The starting design was an antibody Fv, a heavy-chain and a light-chain variable domain, directed at a DUF393 domain-containing protein from a Pseudobdellovibrionaceae bacterium. It could not be placed on the target with confidence. All structures, and all gains, losses or ties in binding, were computed rather than measured.

Target sequence: MSQLTVYYDELCVLCSAEIHHYQKQKGSDQIKFIDITSDAFDAAKEGIDPYQAHKIMHAKNNEGHILTKIDSFIAIWSVLPKYHWLYNLSQIRFIRFLMDIFYVIFAAARPYFPRKNKVTCQDSPFCEIQTPRKK

Starting design: VH: QVQLVQSGAEVVKPGASVKVSCKASGYTFTNYLIHWVRQAPGQGLEWIGSIDPGYGYTNYAQKFQGRATLTVDTSISTAYMELSRLRSDDTAVYYCTRVQYSGSSDMDVWGKGTTVTVSS VL: DIVMTQTPLSLSVTPGQPASISCKSSQSLLRAYGTYSLSWYLQKPGQSPQSLIYKASNRASGVPDRFSGSGSGTDFTLKISRVEAEDVGVYYCGQLRNGRATFGSGTKVEIK

Predicted starting complex, target first:
Amino acid sequence: MSQLTVYYDELCVLCSAEIHHYQKQKGSDQIKFIDITSDAFDAAKEGIDPYQAHKIMHAKNNEGHILTKIDSFIAIWSVLPKYHWLYNLSQIRFIRFLMDIFYVIFAAARPYFPRKNKVTCQDSPFCEIQTPRKK
Amino acid sequence: QVQLVQSGAEVVKPGASVKVSCKASGYTFTNYLIHWVRQAPGQGLEWIGSIDPGYGYTNYAQKFQGRATLTVDTSISTAYMELSRLRSDDTAVYYCTRVQYSGSSDMDVWGKGTTVTVSS
Amino acid sequence: DIVMTQTPLSLSVTPGQPASISCKSSQSLLRAYGTYSLSWYLQKPGQSPQSLIYKASNRASGVPDRFSGSGSGTDFTLKISRVEAEDVGVYYCGQLRNGRATFGSGTKVEIK
């Protein structure tokens, strides 16, 4: 069983670039990376709401608990030796507070980030501004 | 060096069960799905089912629901396909193949196949 | 489940000439993200299948650029610009959706 499962959006240019960077790091073999835009992804079996997965970062720890937002990144940093210093910094209340603020700003801006595809947004929060969501 | 190494050929009688193994190497076993596909002599490819080695959840084609059982042993990076109540029309080559959760999502690596012959 | 229909079932080609194989699905293969869940595989004589094309038009690693995929919705085509002797075998289209797969019946390609 992997130490951590990370759910990411391959079609978000900036988001996927960050995940690809983590995939190259020592220790990344302990992380299972699941592209939520993949044909192999089954949201129901993963226990993830696909609409929420486009809005905020999701991860699942080895106990099956869902982590979101900055907690997902902290979990990644705890597994990757090169980034363990960020994990340690996140344990300081003031720095954690700043990280939470930064994440809120990042999440609010995320719908305007460039994407690799231009065709559809039916299950994506990035289309809520322009077209009605369909089920 | 990503490889899927399958067990050897089997000859079994009608009504029996067969269990085919698929040993993975060269990659993190629990990070990729394992799919099972069979091919009867002179016929096309037929999907049997899939398993996530990390979480253990499975999917089966309706035809094989109740007869096929997919399992894994993560300590030796091995997937198993067991097919019960065998009939002569289950004679086929059984392949394991992997599918990644990221990137292409195609069946990118295939085992060599295991010939299962159901004979009286 | 989604039914995949391939035509032709068999194709004889003079070496160096183009070949084209059609695959039709019973339902649209369009994903919510604008990609198509359609792959092409080649099974050479005596071998396991190998991946050629994924997401309708992307060549798998190591696949020569004489292979190209196209199509949308329910209609997909694999083209070989110049068939070589090593391209002999059975070509399958396949779809994968929500962890479930189905395959076409196959198209046998042989050299005249």

Residues are numbered sequentially along each chain, not by an antibody scheme. Each mutant was made from and compared with the reference, the best design up to that point.

## Heavy-chain L33V

Carrying L33V in CDR-H1, the binder was predicted to bind less well than the starting design. Valine shortened the hydrophobic side chain, but neither design had a reliable pose, so no contact explained the decline.

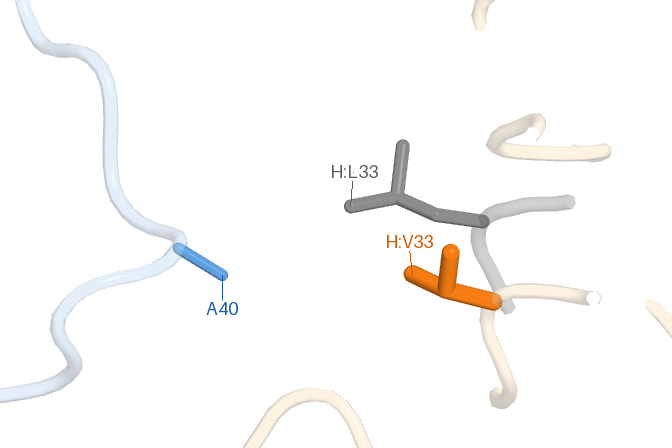
Heavy-chain L33V and target Ala40, with the old side chain in gray, the new one in orange and the target in blue. In every panel, a dashed line is a polar contact in that particular model; only those that persist from model to model count as bonds in the text.

## Heavy-chain T30Q, L33I and Y57D

Together, T30Q and L33I in CDR-H1 and Y57D in CDR-H2 weakened predicted binding. They lengthened a polar side chain, reshaped an aliphatic one and replaced a ring with an acid. The pose remained uncertain, and their effects could not be separated.

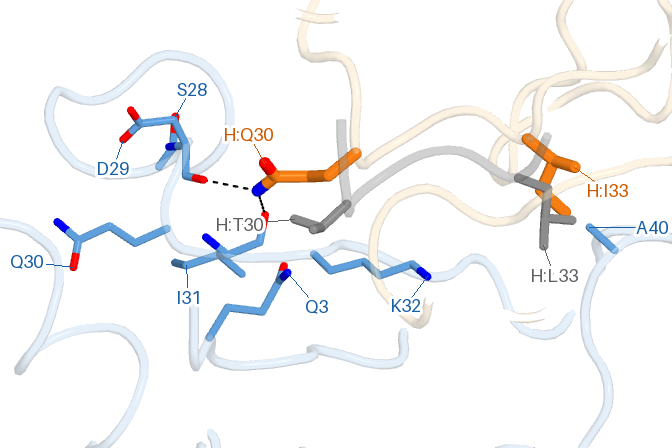
Heavy-chain T30Q and L33I, with target residues including Asp29, Ile31 and Lys32.

## Heavy-chain N31I

In mutant N31I, predicted binding was diminished. Isoleucine removed a CDR-H1 amide capable of hydrogen bonding, although without a dependable pose no lost partner could be identified.

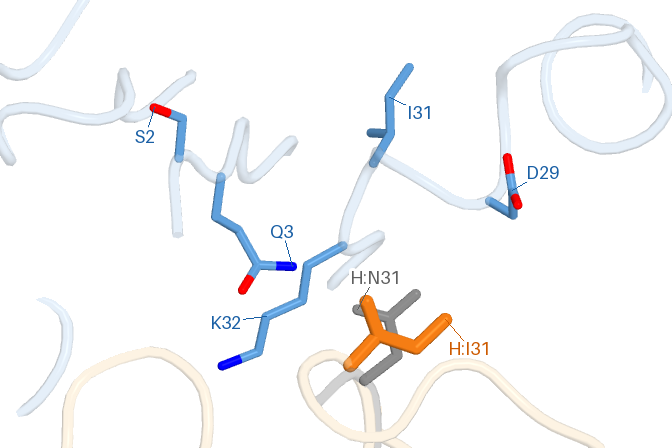
Heavy-chain N31I, with target Ser2, Gln3, Asp29, Ile31 and Lys32.

## Heavy-chain D52E

With D52E in CDR-H2, the binder was impaired in modelled binding. Glutamate kept the negative charge and extended its reach by a methylene. The complex was still poorly defined, and the starting design remained the reference.

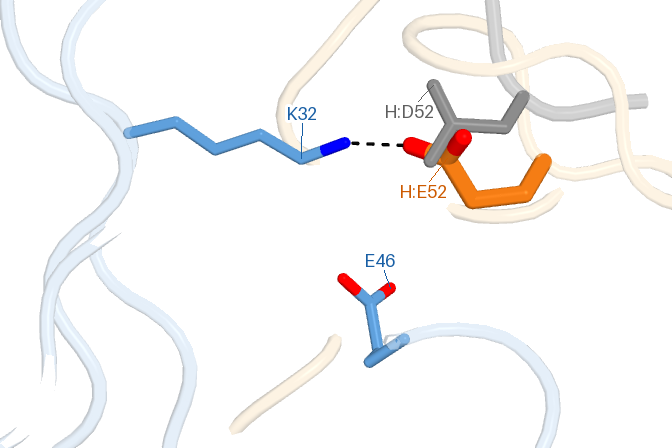
Heavy-chain D52E, with target Lys32 and Glu46.

## Heavy-chain G54L

G54L greatly strengthened predicted binding and was carried forward as the new reference. The Fv now adopted a defined pose, in which this CDR-H2 leucine grazed target Met1, Ser2, Thr5 and Lys32. Unlike glycine, leucine offered a nonpolar surface to the methionine and the aliphatic stem of the lysine. Such light contacts seemed small for the gain, so leucine may also have helped by restricting the loop's flexibility.

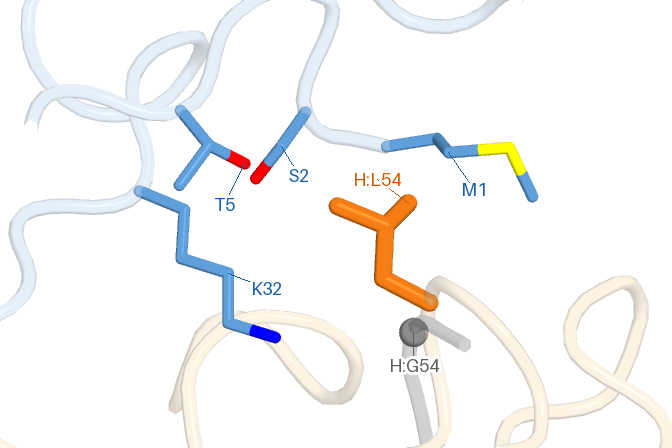
Heavy-chain G54L, with target Met1, Ser2, Thr5 and Lys32.

## Heavy-chain Y101D

In mutant Y101D, computed binding was sharply diminished, and the defined pose was lost. Tyr101 of CDR-H3 had rested against target Lys32, Ile34 and Ala40, while its backbone hydrogen-bonded to the Asp35 backbone and to Ser38. Aspartate probably could not cover this largely nonpolar patch, and it brought negative charge to an already acidic stretch of the target.

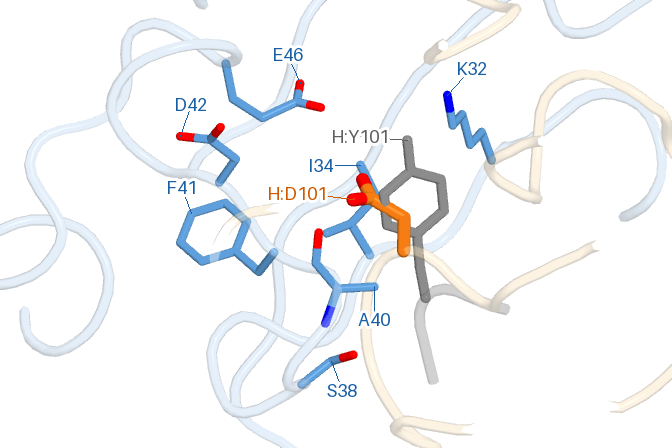
Heavy-chain Y101D laid onto the reference pose, with target residues including Lys32, Ile34, Ser38 and Ala40.

## Light-chain L96P

Carrying L96P in CDR-L3, the binder was essentially unchanged in predicted binding, and the reference was retained. Leu96 had packed against target Asp39 and Ala40, whereas proline only brushed Asp39. Elsewhere, the backbone of light-chain Tyr33 gained a hydrogen bond to target Asn117. Either the leucine contributed little or the two changes offset each other.

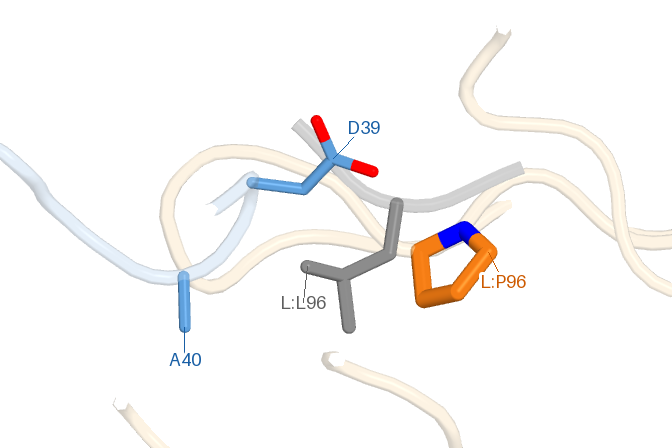
Light-chain L96P, with target Asp39 and Ala40.

## Heavy-chain T28H

T28H in CDR-H1 left predicted binding about the same and was not kept. Threonine had made only glancing contact with target Ser2 and Asp29, while the larger histidine lay against Asp29. Heavy-chain Ser105 gained a hydrogen bond to target Ser38, but heavy-chain Thr30 lost its bonds to Ser2. The gains and losses may have cancelled.

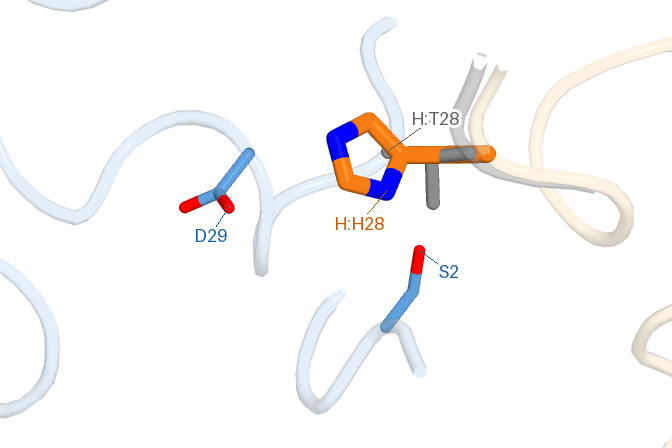
Heavy-chain T28H, with target Ser2 and Asp29.

## Light-chain R97M

In mutant R97M, modelled binding was diminished. Both arginine and methionine at this CDR-L3 position made marginal contact with target Asp39. Light-chain Arg31 stopped packing against that aspartate, while heavy-chain Ser105 began packing against target Ser38. Removing a positive charge near an acidic loop may have been costly, but the contacts did not establish this.

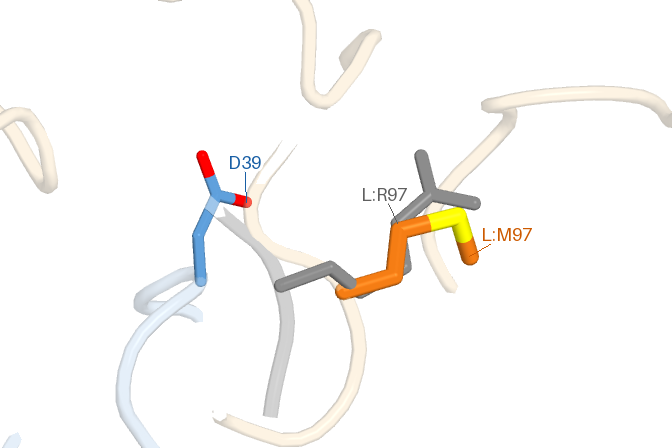
Light-chain R97M, with target Asp39.

## Heavy-chain Y55L

With Y55L in CDR-H2, the binder was severely impaired in predicted binding and had no dependable pose. Tyr55 had hydrogen-bonded to target Thr5 and packed against Thr5 and Lys60, both in strands. Leucine retained hydrophobicity but lacked the flat ring and the hydroxyl, either or both of which may have been needed.

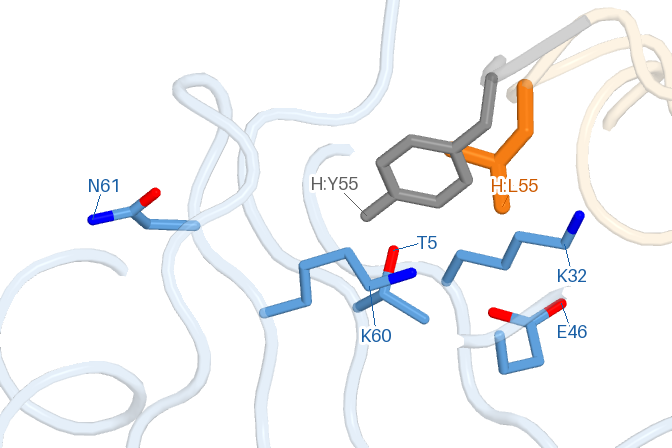
Heavy-chain Y55L, with target Thr5, Lys32, Glu46, Lys60 and Asn61.

## Heavy-chain T30V and Y57L, light-chain A32G

Heavy-chain T30V and Y57L, combined with light-chain A32G, greatly weakened predicted binding and left the pose unresolved. Heavy-chain Thr30 had hydrogen-bonded to the side chain and backbone of target Ser2 and, through its own backbone, to Lys32. Heavy-chain Tyr57 had packed against target Lys45 and Glu46 in a helix and hydrogen-bonded to Lys60. Light-chain Ala32 in CDR-L1 had shared a backbone hydrogen bond with target Thr120.

Valine and leucine offered no side-chain hydrogen bonds, and glycine may have loosened CDR-L1. No single substitution could be blamed.

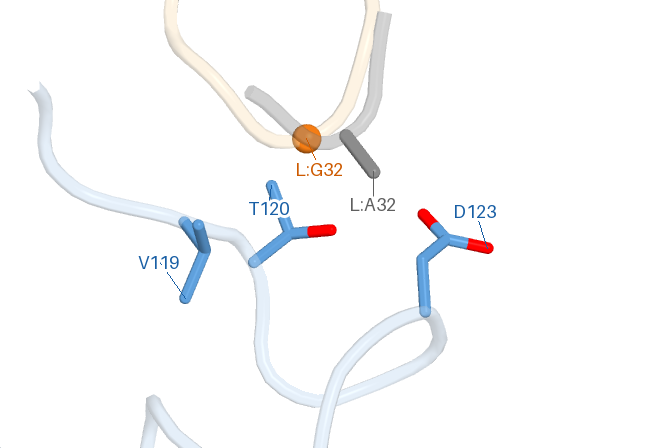
Light-chain A32G laid onto the reference pose, with target Val119, Thr120 and Asp123.

## Heavy-chain T28N and Y101F, light-chain R31N

In the mutant combining heavy-chain T28N and Y101F with light-chain R31N, predicted binding was enhanced, and it became the reference. Heavy-chain Asn28 replaced threonine's faint contacts with hydrogen bonds to target Ser2 and the Asp29 backbone. Heavy-chain Phe101 kept the tyrosine's packing and backbone bonds, suggesting that the ring mattered more than the hydroxyl. In CDR-L1, Arg31 had packed and formed a salt bridge with target Asp39 and bonded to the Ser38 backbone, whereas Asn31 simply hydrogen-bonded to Asp39.

Elsewhere, heavy-chain Thr30 and Ser102 gained packing against target Met1 and Tyr8, respectively, and heavy-chain Ser105 bonded to Ser38. Light-chain Leu96 lost its packing against Ala40. The improvement could be credited only to the combination.

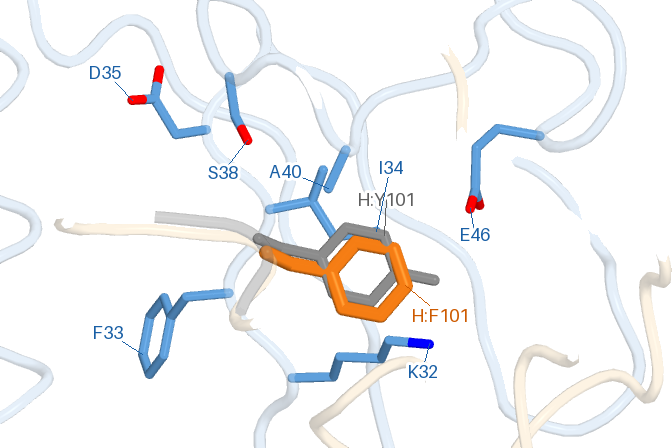
Heavy-chain Y101F, with target residues including Lys32, Ile34, Asp35, Ser38 and Ala40.

## Heavy-chain Q100G

Carrying Q100G in CDR-H3, the binder was improved in computed binding and became the new reference. Glycine, like glutamine, only skimmed target Ser38 and Ala40, and heavy-chain Ser102 lost its packing against Tyr8. The contacts therefore did not explain the gain. Glycine may have eased the loop's conformation next to heavy-chain Phe101.

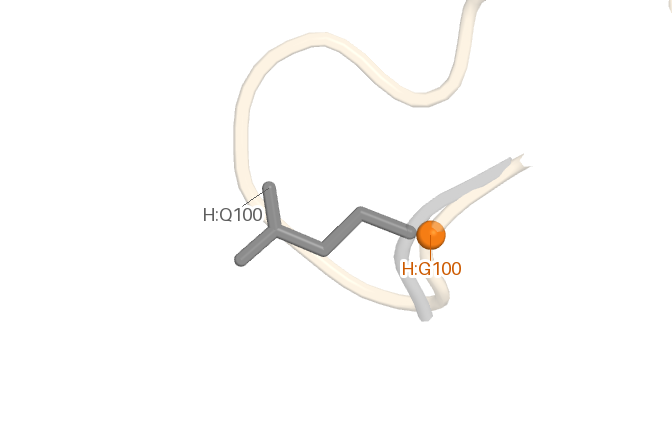
Heavy-chain Q100G, with no target residue close enough to be drawn.

## Heavy-chain L54N and S102K, light-chain R97K

Heavy-chain L54N and S102K, together with light-chain R97K, markedly weakened predicted binding, and no reliable pose remained. Heavy-chain Leu54 had packed against target Met1 and Lys32, a contact less suited to polar asparagine. Heavy-chain Ser102 had lightly touched target Tyr8, Asp35 and Ser38, where a long lysine may not have fitted. Light-chain R97K preserved the charge at the weak contact with Asp39. Losing the leucine was a plausible cause, given the effect of G54L, but this mutant did not isolate it.

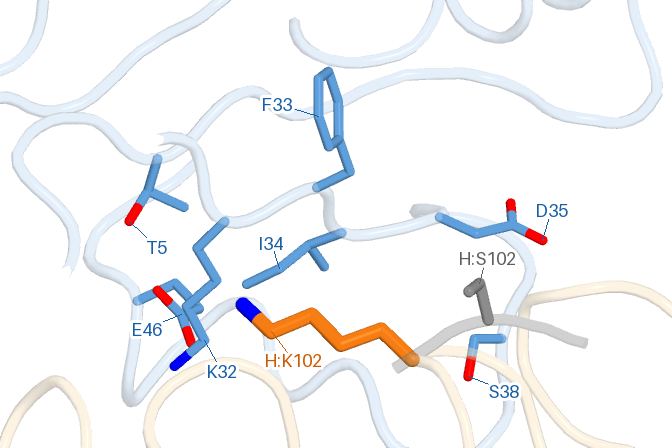
Heavy-chain S102K laid onto the reference pose, with target residues including Lys32, Asp35 and Ser38.

## Heavy-chain Y55F and V99I, light-chain S37T

In the mutant with heavy-chain Y55F and V99I and light-chain S37T, modelled binding was greatly diminished, and the pose became uncertain. Phenylalanine kept the ring that had lain against target Thr5 and Lys60 but lacked the hydroxyl for bonding to Thr5. The other substitutions each added a carbon, to heavy-chain Val99 in CDR-H3, which had grazed target Ala40, and to light-chain Ser37 in CDR-L1, which had packed against Asp39. Together with Y55L, the result pointed to a role for the hydroxyl, although crowding at the other sites could not be excluded.

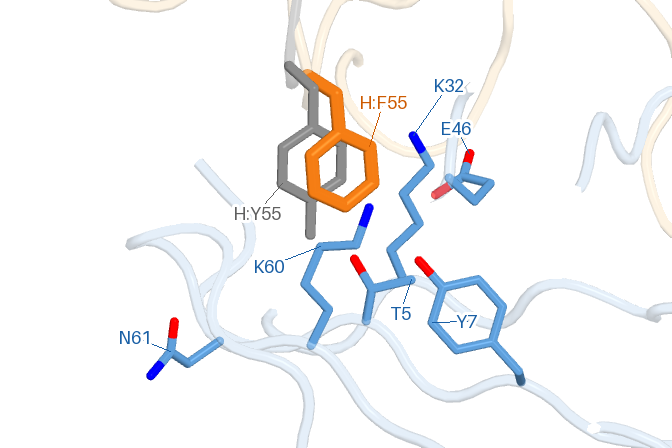
Heavy-chain Y55F laid onto the reference pose, with target residues including Thr5 and Lys60.

## The final design

The best design carried heavy-chain T28N, G54L, Q100G and Y101F and light-chain R31N. It was predicted to bind far better than the starting design, with an interface modelled at moderate confidence.

Final design: VH: QVQLVQSGAEVVKPGASVKVSCKASGYNFTNYLIHWVRQAPGQGLEWIGSIDPLYGYTNYAQKFQGRATLTVDTSISTAYMELSRLRSDDTAVYYCTRVGFSGSSDMDVWGKGTTVTVSS VL: DIVMTQTPLSLSVTPGQPASISCKSSQSLLNAYGTYSLSWYLQKPGQSPQSLIYKASNRASGVPDRFSGSGSGTDFTLKISRVEAEDVGVYYCGQLRNGRATFGSGTKVEIK

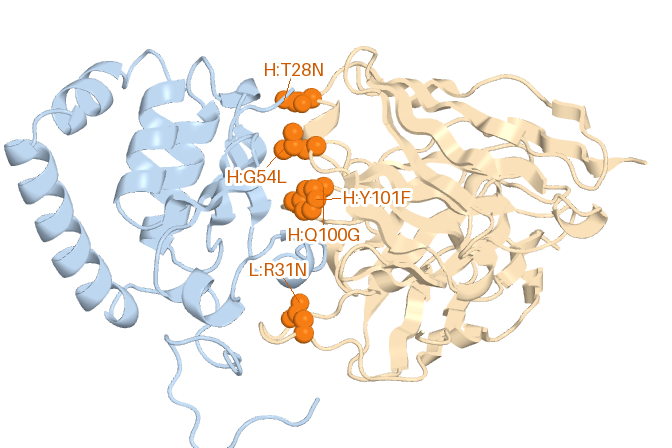
The final complex, with the target in pale blue, the binder in pale orange and side chains that differ from the start as orange spheres.

## What the predictions favored

Single substitutions gave the clearest guidance, all in the heavy chain. The predictions favored leucine at position 54 against target Met1 and Lys32, tyrosine at 55 against Thr5 and Lys60, and glycine at 100. At 101 they favored an aromatic ring over target Lys32, Ile34 and Ala40, with the backbone bonded to Asp35 and Ser38.

Mostly polar contacts surrounded these positions, although their individual contributions were less certain. Heavy-chain Asn28, Thr30 and Asn31 hydrogen-bonded to target Ser2, and heavy-chain Ser105 to Ser38. Heavy-chain Asp52 formed a salt bridge with target Lys32, despite lying near the like-charged Glu46, and heavy-chain Tyr57 engaged Lys45, Glu46 and Lys60. Light-chain Asn31, Ser37 and Asn98 converged on target Asp39, while light-chain Tyr33 packed against Leu11, Thr37 and His54.

The predictions argued against an acid at heavy-chain 101, an aliphatic replacement for heavy-chain Tyr55, and methionine in place of light-chain Arg97. More tentatively, since the evidence came from combined substitutions, they disfavored a polar residue at heavy-chain 54 and the loss of hydroxyls at heavy-chain 30, 55 and 57.